The target was a BrnT family toxin from Anabaena: MESVNSFDWDEGNSAKCWNRVSQEEIEYLFHQNDILITPDIRHSEDEDRYLAIGVSCKGRHIFVAFTFRNQQEQRLIRPISARYMHEKEVRSYEENFPKSQNG

The starting binder was a nanobody: QVQLVESGGGLVQAGDSLTLSCAASGRTYIINTMGWFRQHPGKEREFVASILIADGSTYYADSVKGRFTISRDDVKNMVYLQMNSLKPEDTAVYYCAAGRRLGLFRSVEDVSYWGQGTQVTVSS

Here is the predicted structure of the unmutated complex.
Amino acid sequence: MESVNSFDWDEGNSAKCWNRVSQEEIEYLFHQNDILITPDIRHSEDEDRYLAIGVSCKGRHIFVAFTFRNQQEQRLIRPISARYMHEKEVRSYEENFPKSQNG
Amino acid sequence: QVQLVESGGGLVQAGDSLTLSCAASGRTYIINTMGWFRQHPGKEREFVASILIADGSTYYADSVKGRFTISRDDVKNMVYLQMNSLKPEDTAVYYCAAGRRLGLFRSVEDVSYWGQGTQVTVSS
Repeated sequence: MESVNSFDWDEGNSAKCWNRVSQEEIEYLFHQNDILITPDIRHSEDEDRYLAIGVSCKGRHIFVAFTFRNQQEQRLIRPISARYMHEKEVRSYEENFPKSQNG
Repeated sequence: QVQLVESGGGLVQAGDSLTLSCAASGRTYIINTMGWFRQHPGKEREFVASILIADGSTYYADSVKGRFTISRDDVKNMVYLQMNSLKPEDTAVYYCAAGRRLGLFRSVEDVSYWGQGTQVTVSS
């Protein structure tokens, strides 16, 4: 069974995200069992933001900042920005969330 | 990796209320969704309620909407199901469920970890 979440893409977020990380990689992340989600402590004042962290379908570690939107009784994921992790960030991630913990 | 332990089941009369609890332990930071399923005698497990860990949003099966409430205590890693206005049709084994993927539960295939189940029996 696929995840029940759909994505909220429009002109306001698509170019910003897809210029750095492909739509395919971003959407792949949210369907994985290895996704880690944490509140974005540095979130904007206008809405709650979250960080999704994991490995894309191309094997690269990515950060995706996102928010939730409600539309017609559906909960949507709205990516706000996306990027590949720098090597220092990858090491920090692996030290705090080692793969052996994924079962 | 993750263990779920339910409590609070029992025998009650129609119209009564009951609160189920689920304690999560182990690698709980990998859990993005928690919820409850139930299994009527001779039937498959069916979805009851779920809660997203990230923002606390909730979703309910139509059969329990307005009567049941799911909630979570973030500090204690506890999830609760408050069941009000219970009916004989609510008689079932109730299972705590947890999922690693971000998203609402729709079926048993979405669940990564199950509790042992707790019996709720509602007599007329």

Residues are numbered sequentially along each chain, not by an antibody scheme. In the starting model, the nanobody's CDR3 set Leu102 against a hydrophobic patch formed by target Phe30, Ile37, Phe66, Phe68 and Ile77, while its Arg100 and Arg101 lay along the target's His31 to Asp34 stretch. CDR2 met target Tyr50, Phe68 and Arg75, and CDR1 reached the C-terminal tail.

All structures and effects here came from comparing computed models, and none was measured. Each design was made from the best so far, called the template, and compared with it.

## Design 1: R27E and Y29D

In CDR1, Arg27 had hydrogen-bonded to target Asn102, and Tyr29 had rested against target Phe97. Relative to the template, the double variant was predicted to bind worse. It could not be placed reliably. Lost aromatic contact or added negative charge might have been responsible.

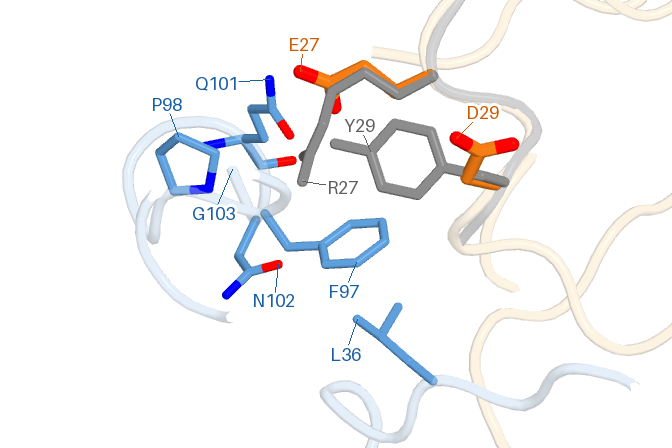
R27E and Y29D overlaid on the template's pose near target Phe97 and Asn102, with old side chains gray, new ones orange and target residues blue. Dashes in these pictures mark polar contacts in a single prediction; the discussion ignores those that don't recur across predictions.

## Design 2: S112D

Ser112 in CDR3 had no persistent contact with the target. With aspartate there, predicted affinity improved, and this design became the template. Asp112 made no lasting contact either, so the contacts did not explain the gain.

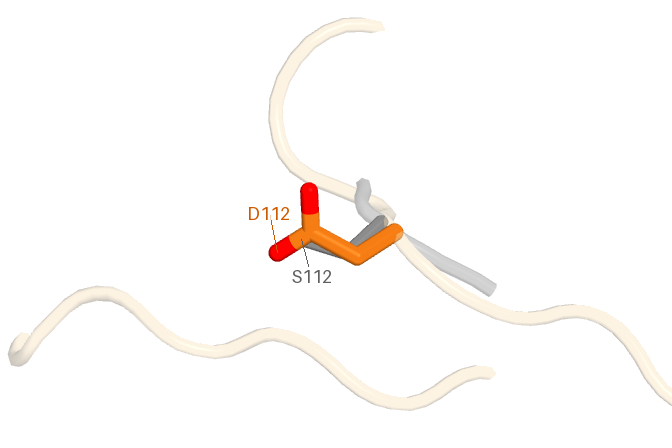
S112D, with no target residue near enough to be drawn.

## Design 3: R27E and Y29D with Asp112

The CDR1 pair was tried on the new template, where Arg27 hydrogen-bonded to the backbone of target Pro98 and Tyr29 still met Phe97. The edits severely compromised modelled affinity. Again no dependable pose emerged, suggesting that two carboxylates suited the tail poorly.

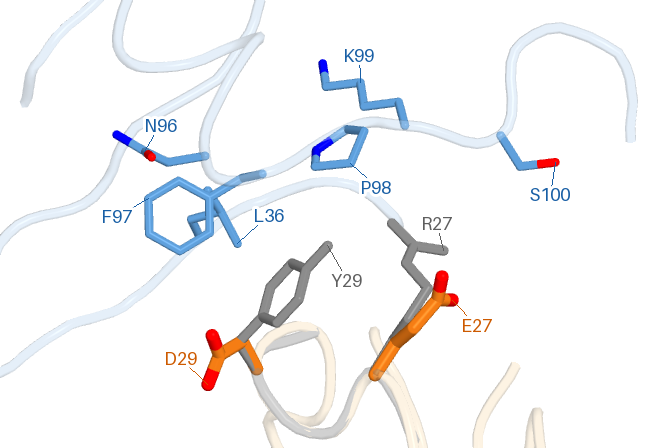
R27E and Y29D overlaid on the template's pose near target Phe97 and Pro98.

## Design 4: R101Y

Arg101 in CDR3 had lain against target Asn33. The edit was classed as strongly affinity-reducing in the prediction. The binder's position became uncertain; a rigid, neutral ring may have fitted this polar edge less well than a flexible cation.

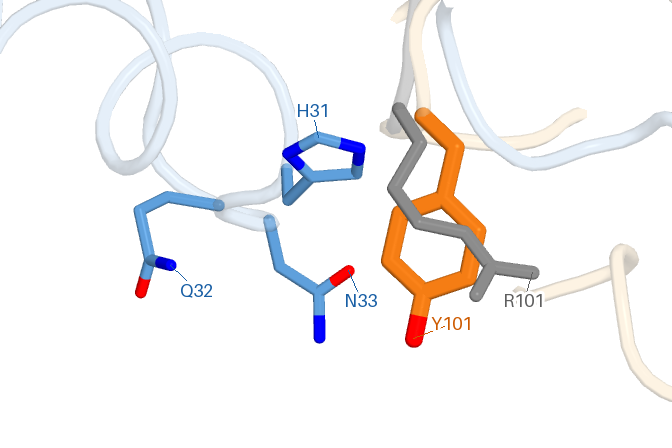
R101Y overlaid on the template's pose beside target His31, Gln32 and Asn33.

## Design 5: L52I

Leu52 in CDR2 had contacted target Phe68. In the L52I variant, predicted recognition of the target was intact but no better, and the template stayed. Ile52 leaned on target Arg75 instead, and binder Ala54 lost its contact with Phe68. The isomer apparently rearranged contacts without net benefit.

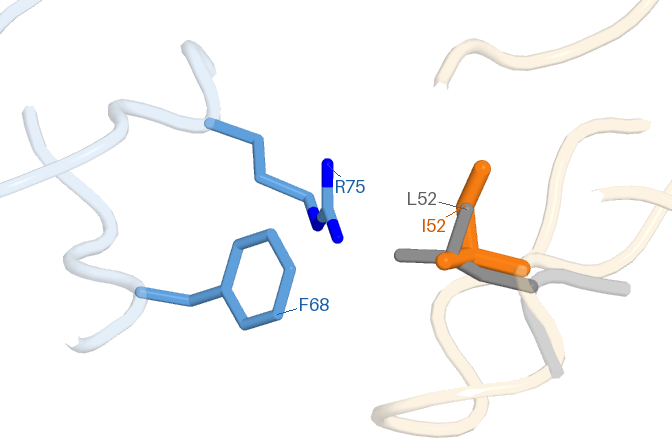
L52I beside target Phe68 and Arg75.

## Design 6: Y29N and L52Y

Tyr29 and Leu52 had touched target Phe97 and Phe68, respectively. With both edits, the complex was expected to form far less readily. No pose was trustworthy. Removing a ring from CDR1 or crowding one into CDR2 could each have accounted for this.

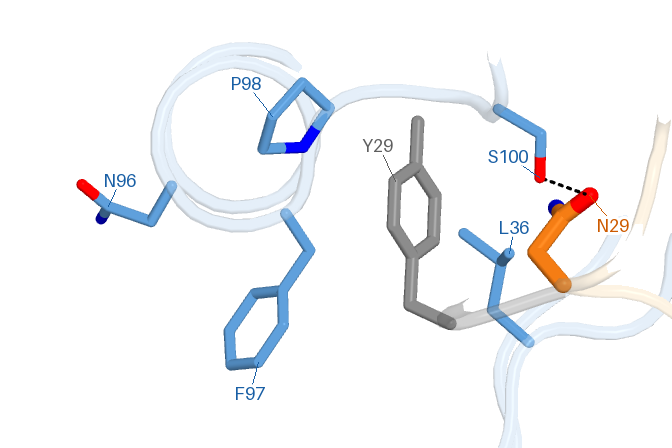
Y29N near target Leu36, Phe97 and Pro98.

## Design 7: D110E

Asp110 in CDR3 had only grazed target Ser3. The variant was predicted to bind about as well as the template, which was retained. Glu110 found no regular partner, although binder Arg27 gained contact with target Ser100. A longer acid seemed tolerable at this margin.

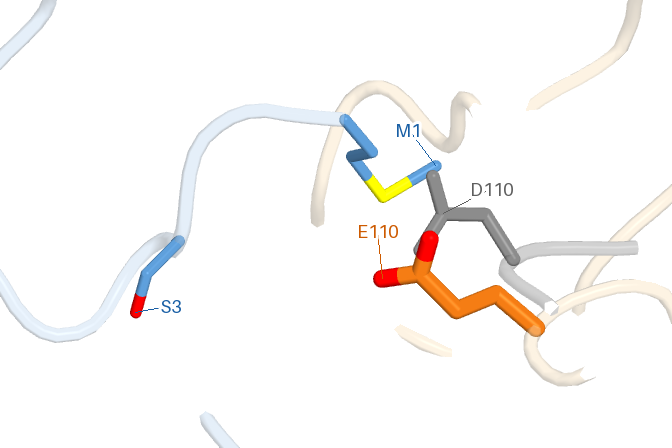
D110E near target Met1 and Ser3.

## Design 8: L52F and L102M

Leu52 had met target Phe68, while Leu102 had occupied the hydrophobic patch and hydrogen-bonded through its backbone to target Asn5. Computed affinity worsened greatly. The model settled on no convincing arrangement. Both replacements were hydrophobic, so shape was the likelier problem, though neither edit could be singled out.

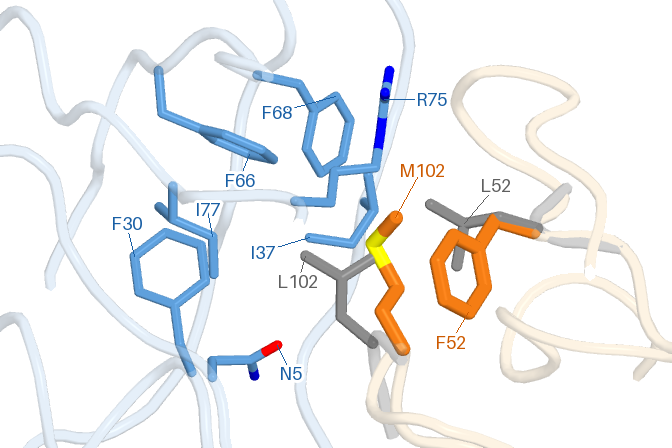
L52F and L102M overlaid on the template's pose near target Phe30, Phe66, Phe68 and Arg75.

## Design 9: D110F

Asp110, lightly touching target Ser3, was replaced by phenylalanine. This edit sharply compromised predicted affinity and left the pose unresolved. Since glutamate had been tolerated, the position probably favored negative charge or polarity over a hydrophobic ring.

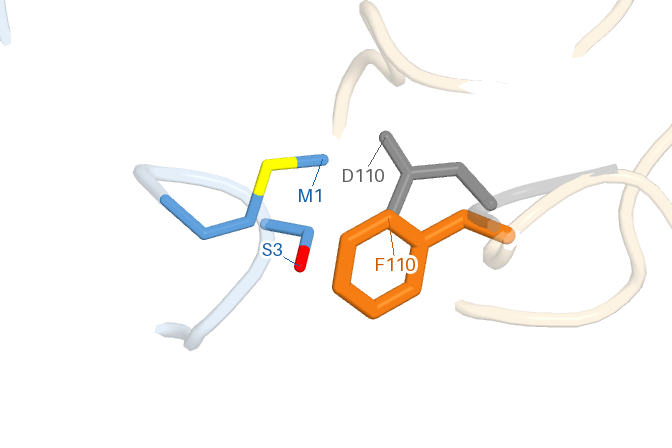
D110F overlaid on the template's pose near target Met1 and Ser3.

## Design 10: Y29T

Tyr29, the partner of target Phe97, was now edited alone. The model classed the change as affinity-reducing and gave no secure placement. Threonine was probably too short to replace the ring's contact.

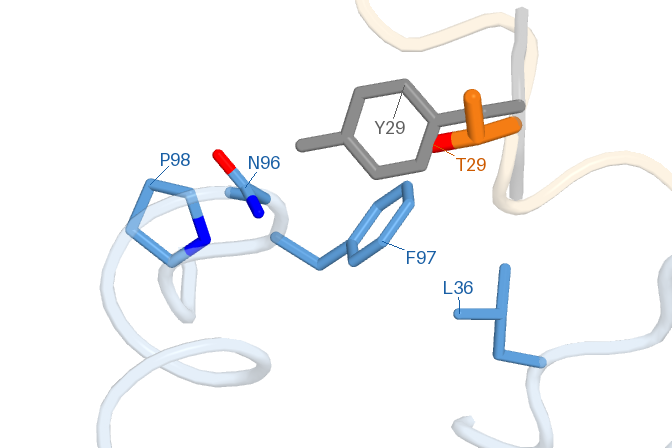
Y29T near target Leu36 and Phe97.

## Design 11: R100N

Arg100 in CDR3 had rested on target Asn33. In the R100N variant, modelled recognition was poorer, and the docking was doubtful. Asparagine lacked arginine's reach and charge, which may have mattered beside target Asp34, a salt-bridge partner in the starting model.

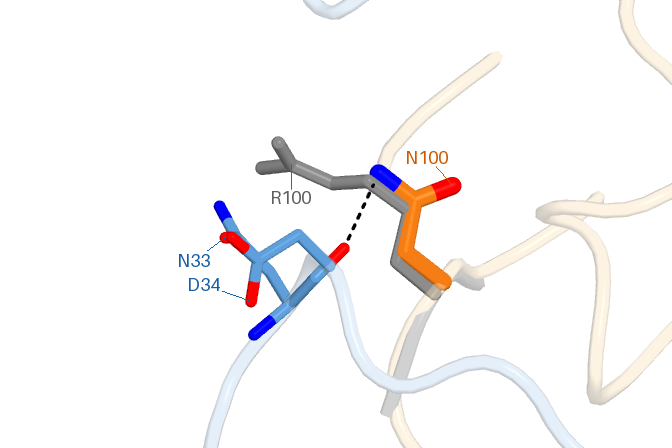
R100N beside target Asn33 and Asp34.

## Design 12: Y29S

Serine replaced the Tyr29 ring that lay against target Phe97. The complex was expected to form much less readily, and no firm pose was found. Every small polar replacement here had accompanied a predicted loss, suggesting that Phe97 needed a broad aromatic partner.

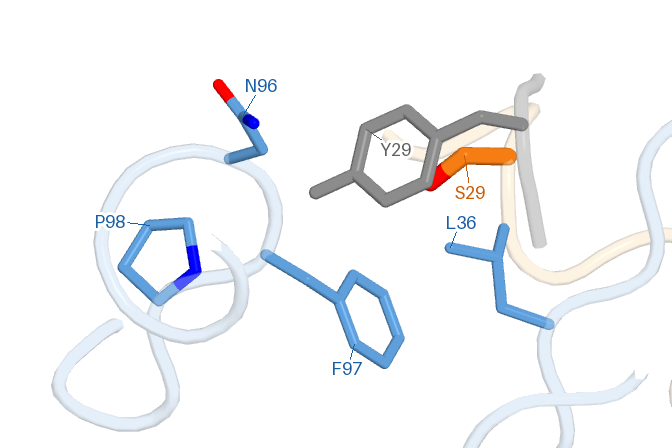
Y29S near target Phe97 and Pro98.

## Design 13: G103I

Gly103 in CDR3 had brushed target Asn5. Relative to the template, G103I was predicted to bind better, and it was carried forward. Ile103 lightly touched target Ser3, Val4 and Asn5. It may have added surface against the N-terminus or stiffened the loop beside Leu102.

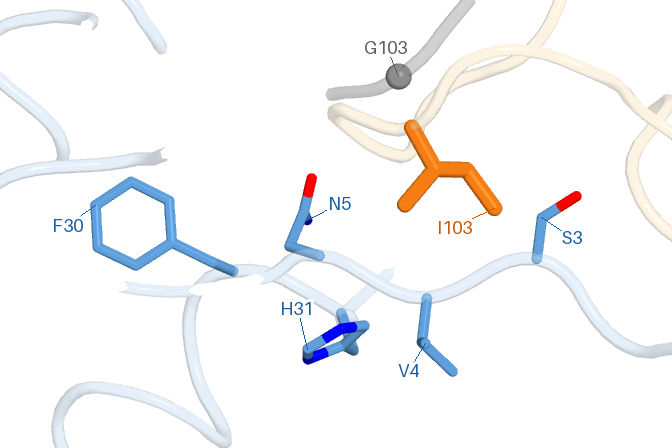
G103I near target Ser3, Val4, Asn5 and Phe30.

## Design 14: L52I and S57G

In CDR2, Leu52 had contacted target Phe68, and Ser57 had hydrogen-bonded to target Arg75. Predicted affinity improved, and both edits entered the template. Ile52 skimmed Phe68 and Arg75, while Gly57 kept only slight contact with Arg75. Binder Asp55 gained contact with target Tyr50, and binder Asn32 lost contact with target Ile37. Glycine may have let the loop resettle. L52I alone had been neutral on an earlier template, but S57G was never tested alone, so the credit belonged to the pair.

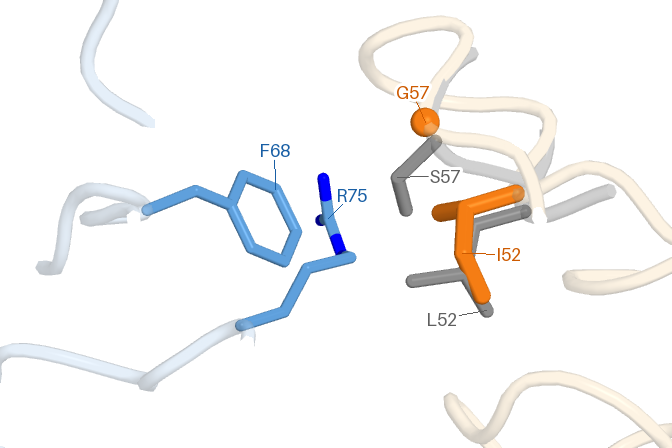
L52I and S57G beside target Phe68 and Arg75.

## Design 15: R100Y and D112L

Arg100 had lain against target Asn33, which Asp112 now also grazed. Together the edits badly compromised computed affinity, and no credible pose remained. Both removed a charge near a polar loop, a plausible cost that could not be divided between them.

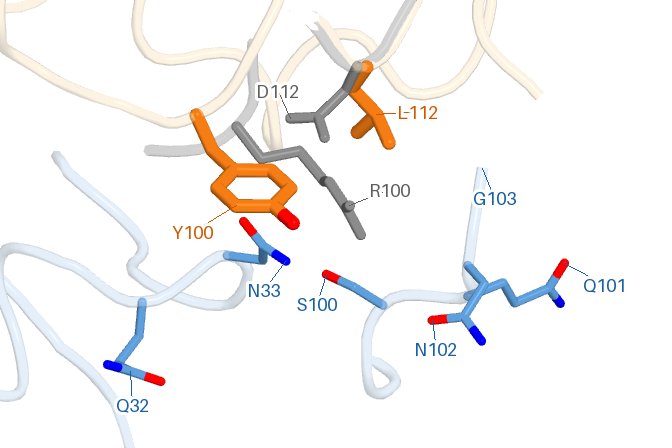
R100Y and D112L overlaid on the template's pose near target Gln32, Asn33 and Asn102.

## Design 16: D55M

Asp55 in CDR2 had formed a salt bridge with target Arg75 and nestled against Tyr50 and Phe68. The prediction classed D55M as strongly affinity-reducing, with no well-defined complex. Methionine could suit the aromatic neighbors but could not pair with arginine, so the lost salt bridge was the likely cause.

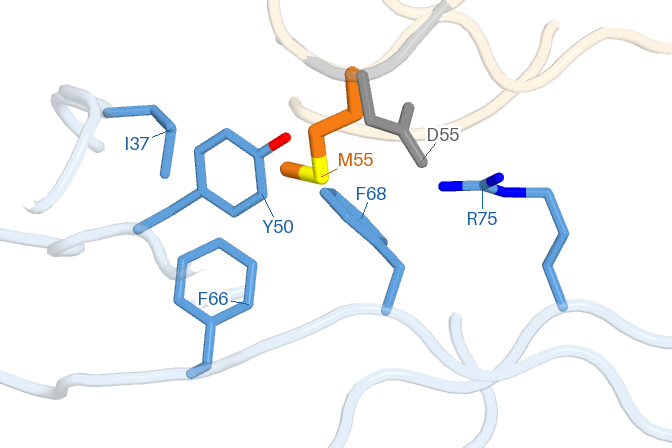
D55M overlaid on the template's pose near target Tyr50, Phe68 and Arg75.

## Design 17: L102F

Leu102 had sat among target Phe30, Ile37, Phe66 and Phe68, with its backbone bonded to Asn5. In the L102F variant, predicted recognition was far poorer, and the binder could not be positioned with confidence. The patch apparently required leucine's compact, branched shape as well as its hydrophobicity.

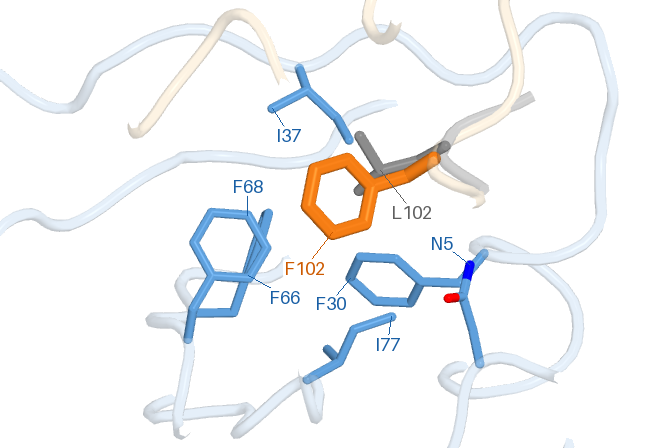
L102F among target Phe30, Ile37, Phe66 and Phe68.

## Design 18: R106E

Arg106 in CDR3 had made marginal contact with target Ser3. After the charge reversal, the complex was expected to form less readily. Glu106 met target Met1 and binder Asn32 regained target Ile37, but binder Asp110 lost a hydrogen bond to Ser3. The added acid may have repelled Asp110 or nearby target Glu2.

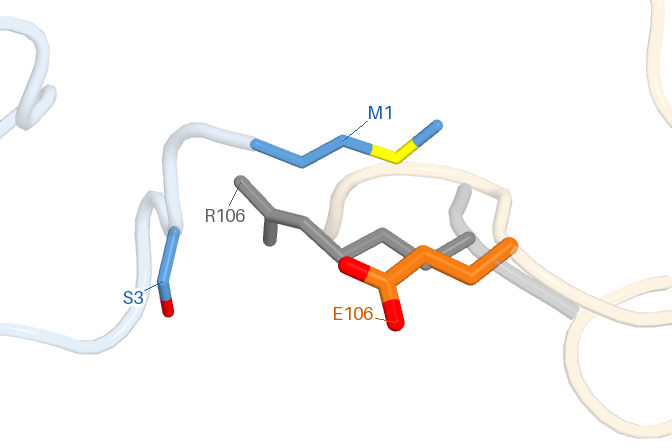
R106E near target Met1 and Ser3.

## Design 19: I30Y and L102W

Ile30 in CDR1 had no consistent target contact, whereas Leu102 filled the hydrophobic patch. This variant was predicted to bind far worse than the template and yielded no reliable pose. Tryptophan probably overfilled the site, in keeping with L102F, although I30Y may have contributed.

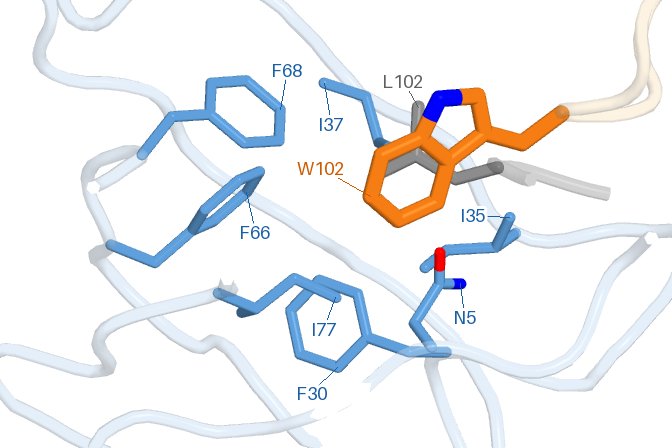
L102W among target Phe30, Ile37, Phe66 and Phe68.

## The final design and its site

Design 14, carrying L52I, S57G, G103I and S112D, was the best overall. It was predicted to bind far better than the starting nanobody, though its interface was modelled with only moderate confidence.

Its sequence was: QVQLVESGGGLVQAGDSLTLSCAASGRTYIINTMGWFRQHPGKEREFVASIIIADGGTYYADSVKGRFTISRDDVKNMVYLQMNSLKPEDTAVYYCAAGRRLILFRSVEDVDYWGQGTQVTVSS

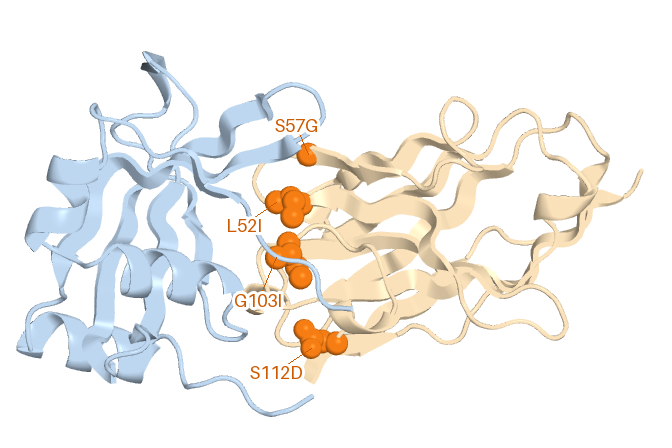
The whole final complex, with the target pale blue, the binder pale orange and side chains that differ from the start as orange spheres.

The predictions favored a binder with leucine at 102 for the target's Phe30, Ile37, Phe66 and Phe68 patch, an aspartate at 55 for target Arg75, and an aromatic ring at 29 for target Phe97. They favored arginines at 100 and 101 along target Asn33, with Arg101 also forming a salt bridge to target Glu2 in the final model. Near the target's N-terminus, they preferred an acid at 110 and arginine over glutamate at 106.

The predicted gains came at the margins, from Ile103, Asp112 and the pairing of Ile52 with Gly57. The models argued against larger rings at 102, small polar residues at 29, and giving up the charges at 55, 100, 101 or 110.